# A nanobody against the strand edge and helix of a CBS domain protein

The surface this nanobody covers combines the exposed edge of a β-strand, a neighboring helix and nearby loops. It belongs to an archaeal CBS domain-containing protein, of which the sequence here may be a single domain.

Target: MSKPVITVSKDASIFEAVKLMDNHNIGDVPIVEDDKPVGIITERDILRKVVRKEIDIHNTKVTKIMTKNPVTVSHKASLLEVTRIMSKNNFRRLLVVKKKKLIGIVTAKDIITMMSA

Starting nanobody: QVQLQESGGGLVQPGGSLRLSCAASGDNFTILDMGWYRQAPGHQRELVAVKSRGGSATYTESVKGRFTISRDNARKMVYLQMNSLKPEDTAVYYCNALASRTSGNVITVYKYWGQGTQVTVSS

Folding the sequences together gives this model.
Amino acid sequence: MSKPVITVSKDASIFEAVKLMDNHNIGDVPIVEDDKPVGIITERDILRKVVRKEIDIHNTKVTKIMTKNPVTVSHKASLLEVTRIMSKNNFRRLLVVKKKKLIGIVTAKDIITMMSA
Amino acid sequence: QVQLQESGGGLVQPGGSLRLSCAASGDNFTILDMGWYRQAPGHQRELVAVKSRGGSATYTESVKGRFTISRDNARKMVYLQMNSLKPEDTAVYYCNALASRTSGNVITVYKYWGQGTQVTVSS
């Protein structure tokens, strides 16, 4: 059983997302609305869109800098299907959904770990 | 749904004191952080103080030594003791809370605001 997926609502500020990244030692935070993924914000986004531009992290919502409409896979997707999507799109992480609701995340590291077992 | 209700604002002379209170209510949530932001006319809202569930506190530099944040986790209350008040502290003070809701293997963190309470420091 994987660790819980830590997400933030669309009304949260960048500060809350960064705090969750630090506190949970995670590189990505999905943004949700009614349990549905509407975006994702990464550490790279923080560097490129926030720090370099000196954005006020307390007064700017995550939705201003997030990547909208993140790529997802069904909870029923095969390992092969997941790896093909990651390779084709150069993604290291995919959101896992069931009936359009976010239920998890799978990473390239997870796939490597599963193959090494 | 978390609802926040502030009280304790008012008019006070420089050097005076006020104590703000905020009560959180609602079902199906875990309160993480509670704190205070303020907004003066013509300025952006700024953090004043925040207190984590575990007891650590963070203050903006301009209020250190004068303001004290405290918290009652059992009653879902946060308090701001404001001493040595200055005209520069005049603002609407907003209670703020982070709360989580768990659905299956997903934890979602929400940010909630109170309606604001006016603090005016003038001679």

Numbering runs sequentially along each chain and follows no antibody scheme. All structures and outcomes here are computed from models of the interface, not measured.

At the start, the binder's CDR3 pairs its backbone with target V5, T7 and S9, like an added strand. Binder D33, R101 and K111 form salt bridges with target K19, D35 and E16, respectively. Each trial makes replacements in the binder and is compared with the parent, the best design up to that point.

## The CDR3 strand and its flanks

Is binding predicted to be tighter or looser after V109T? Neither, really, so the parent stays. Threonine keeps valine's backbone hydrogen bonds to target T7 and S9 but loses its contact with target L20, while binder V106 gains one with target V5. A small polar side chain seems tolerable here with the backbone pairing intact.

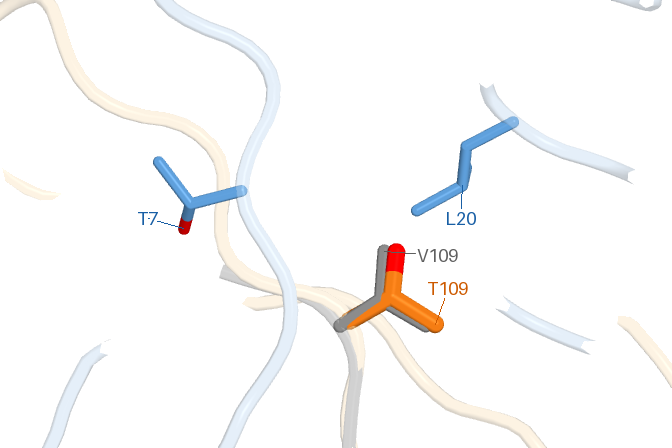
V109T is shown with target T7 and L20, with the old side chain in gray, the new one in orange and target residues in blue. Here and below, any dashes link polar atoms that lie close in one sampled model; the text counts only contacts that most of the models share.

What is the expected effect of R101F + V106T on binding? It is expected to diminish greatly. In the parent, R101 pairs with target D35, and V106 rests against target L102 and I103. Phenylalanine cannot form a salt bridge, and threonine brings a hydroxyl to a hydrophobic patch. Either could be costly, but the variant has no reliable modelled position in which to check.

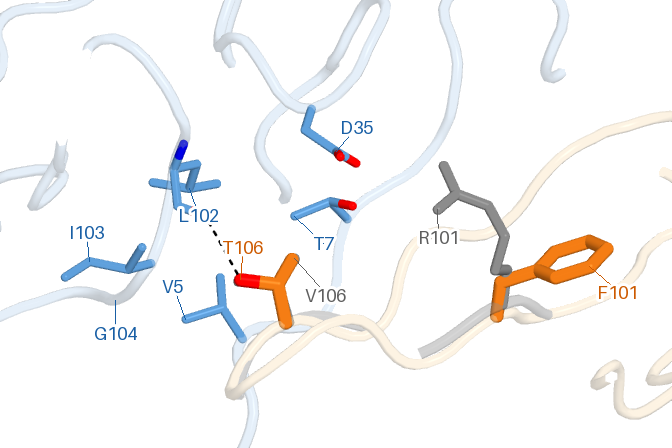
R101F + V106T is shown with target V5, D35, L102 and I103.

How does S100A + N105P + K111D look for binding? Very poor: predicted binding falls sharply, and the binder cannot be placed with confidence. S100 has no consistent target contact, N105 hydrogen-bonds to the backbone of target K3 and V5, and K111 pairs with target E16. Aspartate would set a negative charge beside that glutamate, a plausible problem, though the three effects cannot be separated.

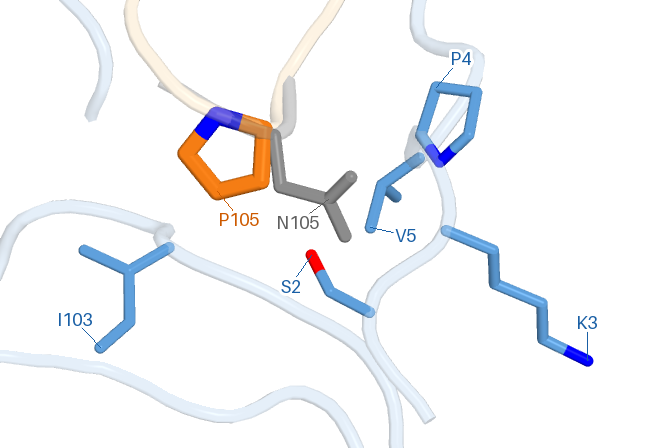
N105P is shown with target K3, P4 and V5.

Tighter or looser after V106Y + Y110F? Much looser, the prediction says, with no dependable bound structure. Tyrosine may be too bulky for valine's place against target L102 and I103. Y110 lies against target S9, and phenylalanine removes only its hydroxyl, but that replacement is not tested alone.

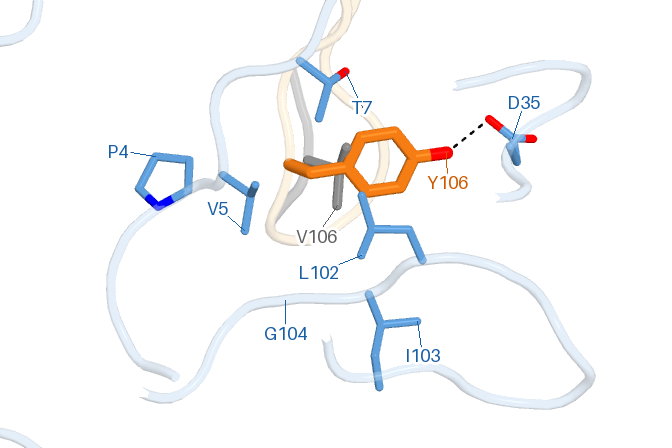
V106Y is shown with target V5, T7, L102 and I103.

What should we expect from L98D + T108E + K111N? Binding is expected to weaken greatly, and the modelled arrangement is uncertain. The parent's L98 and K111 both touch target E16, while T108 hydrogen-bonds to target T7 and fits against V8, S9 and V32. The replacements remove a positive charge near E16, add a negative one there and put another in threonine's compact site. Repulsion and crowding are both possible.

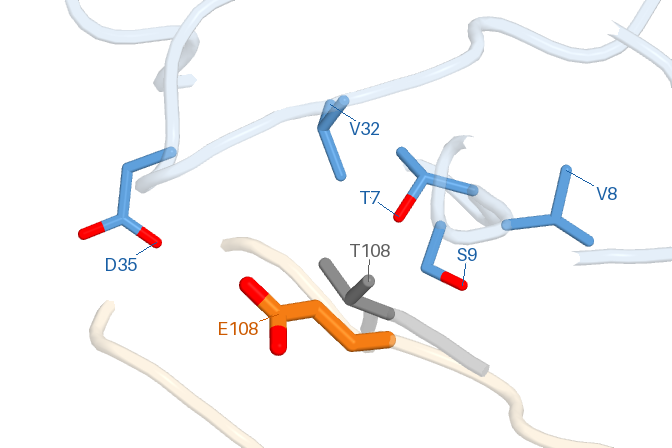
T108E is shown with target T7, V8, S9 and V32.

How does L98N + V109L look? Poor; predicted binding deteriorates. L109 keeps the backbone pairing and the contact with target L20, and also reaches target E16. N98, however, only grazes E16, which L98 lies against. The lost nonpolar bulk at 98 may outweigh the added contact, though leucine at 109 could also be unfavorable.

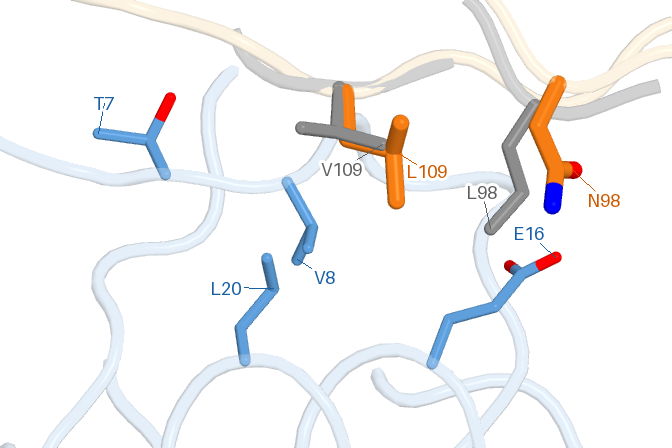
L98N + V109L is shown with target T7, V8, E16 and L20.

Does the model favor tighter or looser binding after V106N + Y110M? Far looser, and it finds no convincing placement. Asparagine offers a polar amide to target L102 and I103, and methionine removes the ring beside target S9. Valine at 106 has now given way to polar or bulky residues in three much weaker predictions, which suggests a selective site, although each had a second replacement.

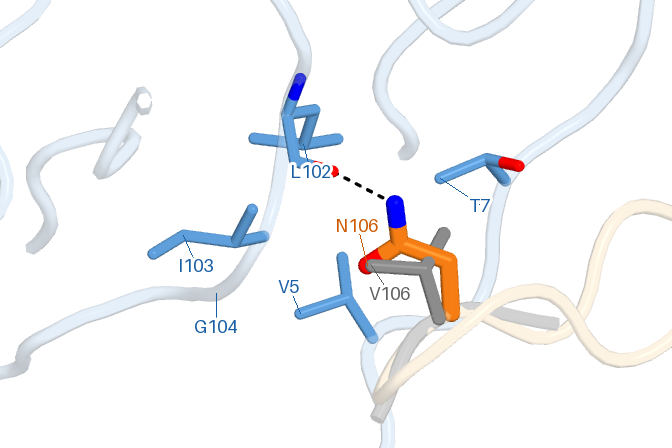
V106N is shown with target V5, L102 and I103.

What is the expected effect of L98R + T108L? A large loss of binding is expected, with no trustworthy complex to inspect. Arginine might seem a good match for target E16, but it is longer and far more polar than the leucine it replaces. Leucine at 108 cannot make threonine's hydrogen bond to target T7 and may crowd target V8 and V32. Charge matching, if it occurs, does not rescue the pair.

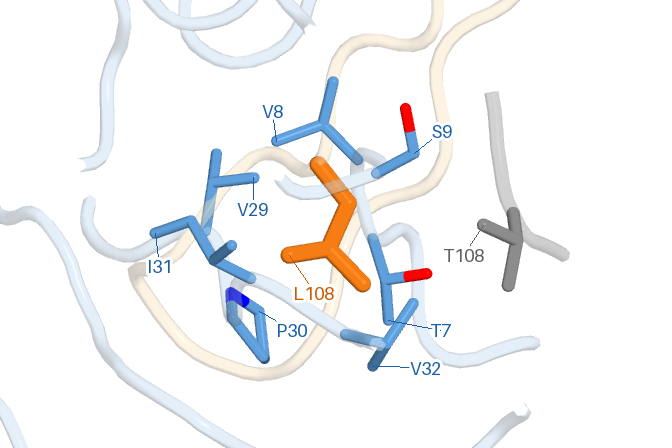
T108L, with the variant overlaid on the parent's pose, is shown with target T7, V8, S9 and V32.

How are the prospects for D33Q + V109N? Poor, with weaker binding predicted. Neutral Q33, in CDR1, loses aspartate's salt bridge and scarcely reaches target K19. N109 retains the backbone pairing and the contact with target L20, and adds target V8. Since polar threonine is tolerated at 109, the missing salt bridge is the likelier cause, though this is not isolated.

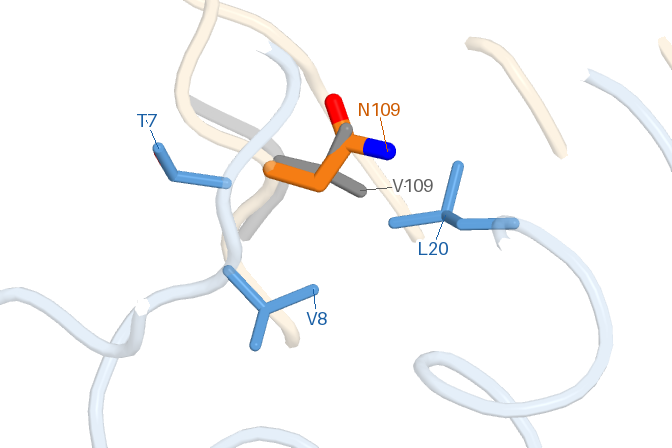
V109N is shown with target T7, V8 and L20.

## Around the tip of CDR3

Tighter or looser after I107F? Looser, by prediction. Both residues make the same backbone hydrogen bonds to target V5 and T7, but isoleucine touches target P4 and I6, whereas phenylalanine keeps only I6. This single replacement suggests that a branched side chain fits the spot better than a larger, flat ring.

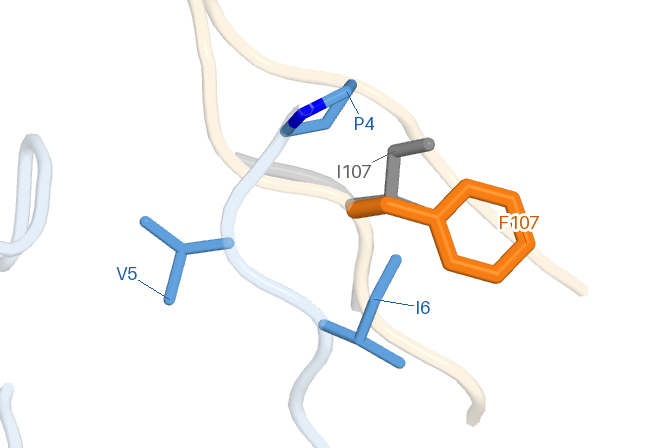
I107F is shown with target P4, V5 and I6.

What is S103R expected to do to binding? It is expected to enhance it, and this variant becomes the parent. Serine makes no lasting contact with the target. Arginine lies along target D35, forms a salt bridge with it and hydrogen-bonds to the backbone of target L102. Its length and positive charge probably explain the gain, giving D35 another partner alongside binder R101.

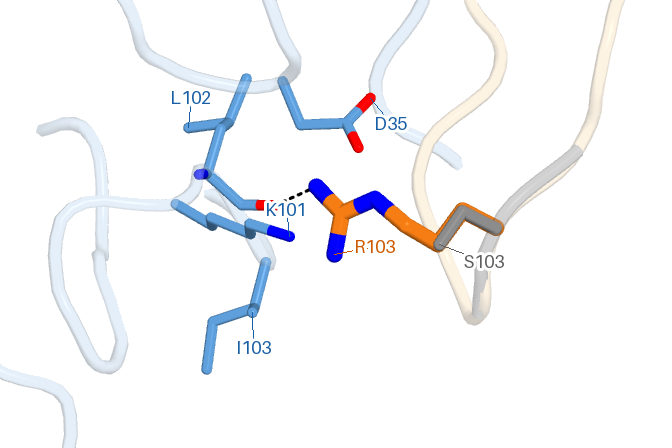
S103R is shown with target D35, K101, L102 and I103.

How does N105P + V106I + K111S look? Promising: predicted binding improves, and all three replacements are carried forward. P105 loses the hydrogen bond to target K3 but keeps the backbone bond to V5. I106 adds target V5 to its contacts with L102 and I103. S111 trades the salt bridge with target E16 for a hydrogen bond, and binder T108 loses touch with target V8.

Fuller hydrophobic contact or a stiffer loop may help, but no one replacement can take the credit. N105P also appears in the much weaker combination with S100A + K111D, so its company evidently matters.

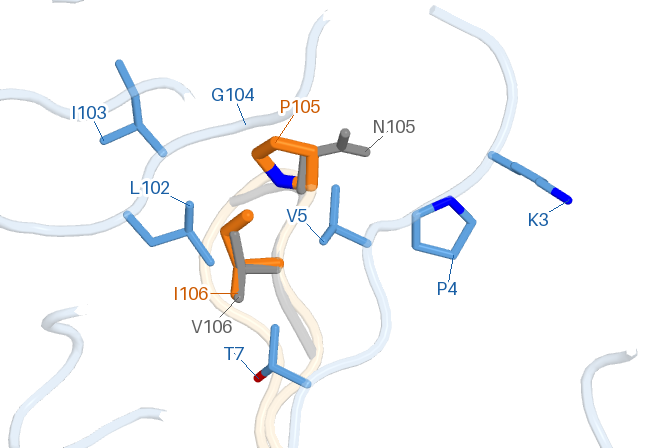
N105P + V106I is shown with target K3, V5, L102 and I103.

Tighter or looser after N96G + I107V + T108P? Much looser in the prediction, which leaves the binder's position unresolved. N96 only brushes target E16, and glycine adds flexibility there. Valine shortens the side chain that meets target P4 and I6. Proline removes the hydroxyl of T108, which hydrogen-bonds to target T7, and could distort the paired strand.

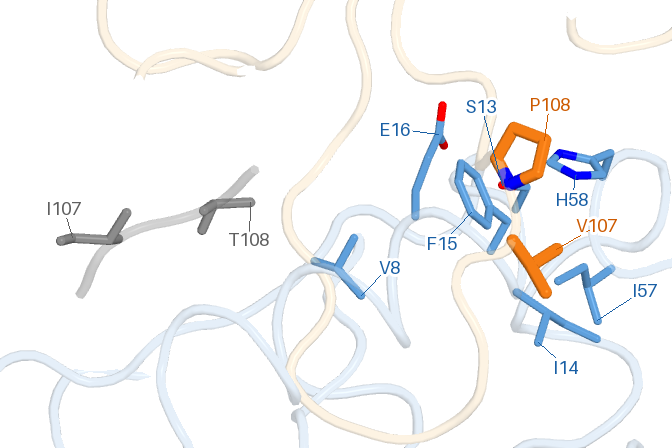
I107V + T108P is shown with the variant overlaid on the parent's pose, with target residues including V8, F15 and E16.

What effect should P105V + S111Y have? Binding is expected to diminish greatly. V105 keeps the backbone bond to target V5, while Y111 touches target E16 without serine's hydrogen bond. In the framework, binder Y37 loses its hydrogen bond and packing with target H58, and binder Q44 loses contact with target N59. The bulky tyrosine or the loss of proline's rigidity may shift how the whole binder sits.

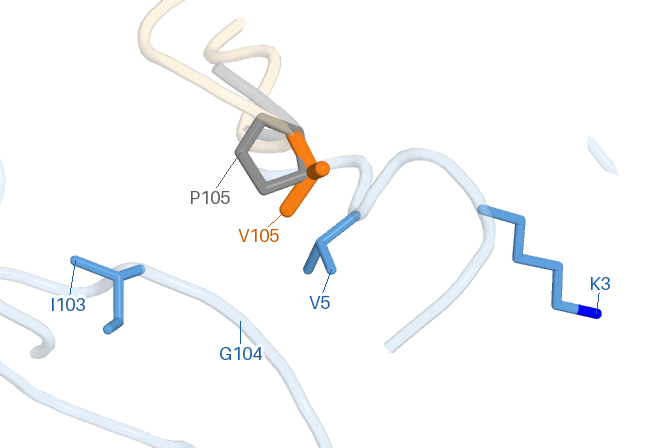
P105V is shown with target K3, V5 and I103.

## The helix face and the ends of the strand

How does V50I + L98M look for binding? Promising; the model predicts an improvement, and this becomes the parent. In CDR2, V50 only skims target K19, whereas I50 meets the ring of target F15. M98 keeps leucine's contact with target E16 and extends to L20. Binder Q44 loses contact with target N59. Better hydrophobic coverage of the helix probably outweighs that loss, though the share of each replacement is unknown.

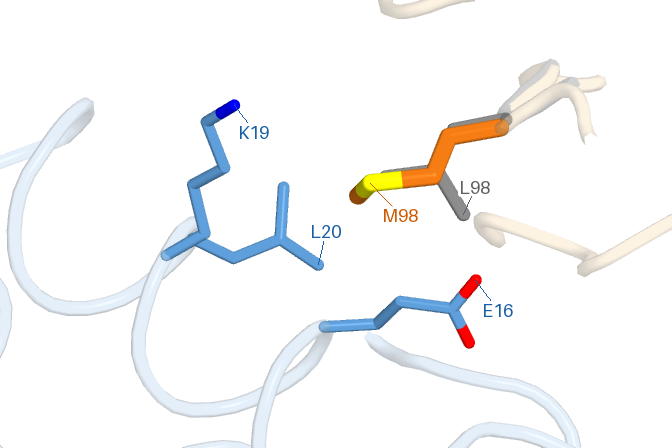
L98M is shown with target E16, K19 and L20.

Tighter or looser after R101H + P105I + S111E? Predicted binding is far looser. H101 loses the salt bridge to target D35. I105 keeps the backbone bond to target V5 and adds side-chain contact. E111 touches target A12 and E16 and hydrogen-bonds to S13, but brings its negative charge close to that of E16.

Elsewhere, binder R45 gains contact with target H58, and binder T108 with target V8 and S9. However, binder D33 loses its salt bridge to target K19, and binder Y37 its hold on H58. The new contacts apparently cannot repay the lost pairings and the repulsion.

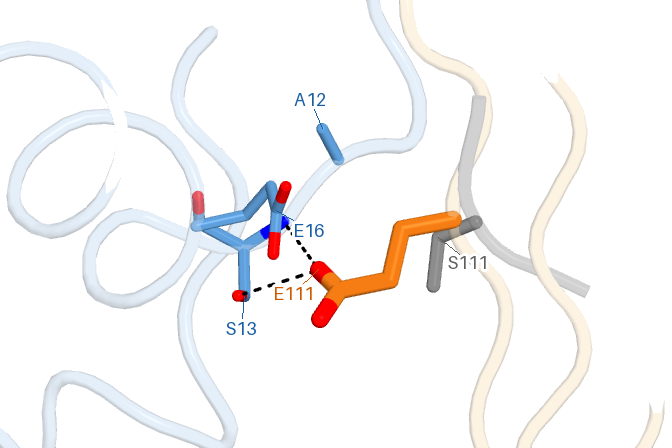
S111E is shown with target A12, S13 and E16.

## The interface as a whole

The best design carries V50I + L98M + S103R + N105P + V106I + K111S. Its interface is modelled with confidence, and it is predicted to bind far better than the starting nanobody.

Final nanobody: QVQLQESGGGLVQPGGSLRLSCAASGDNFTILDMGWYRQAPGHQRELVAIKSRGGSATYTESVKGRFTISRDNARKMVYLQMNSLKPEDTAVYYCNAMASRTRGPIITVYSYWGQGTQVTVSS

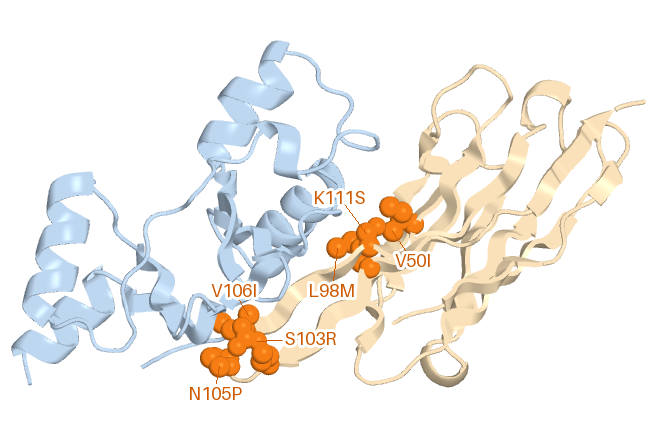
The whole final complex is shown with the target in pale blue, the binder in pale orange and side chains that differ from the start as orange spheres.

The predictions favor a CDR3 whose backbone pairs with target V5, T7 and S9 through binder positions 105, 107 and 109. Along it, they favor proline at 105, isoleucine at 106 against target V5, L102 and I103, and isoleucine at 107 against target P4 and I6. Threonine at 108 supplies a hydrogen bond to target T7, while 109 accepts valine or threonine.

Around that strand, they favor arginines at binder 101 and 103 for target D35, and aspartate at 33 for target K19. The helix suits nonpolar side chains at binder 50 and 98, with a small hydrogen-bonding residue at 111 beside target E16. Framework Y37, R45 and L47 hold the target loop at H58 and N59.

The predictions disfavor a ring at binder 107. Less certainly, because these replacements come in combinations, they disfavor polar or aromatic residues at 106, polar or charged ones at 98, acidic or aromatic ones at 111, longer side chains or proline at 108, and loss of the salt bridges to target D35 and K19.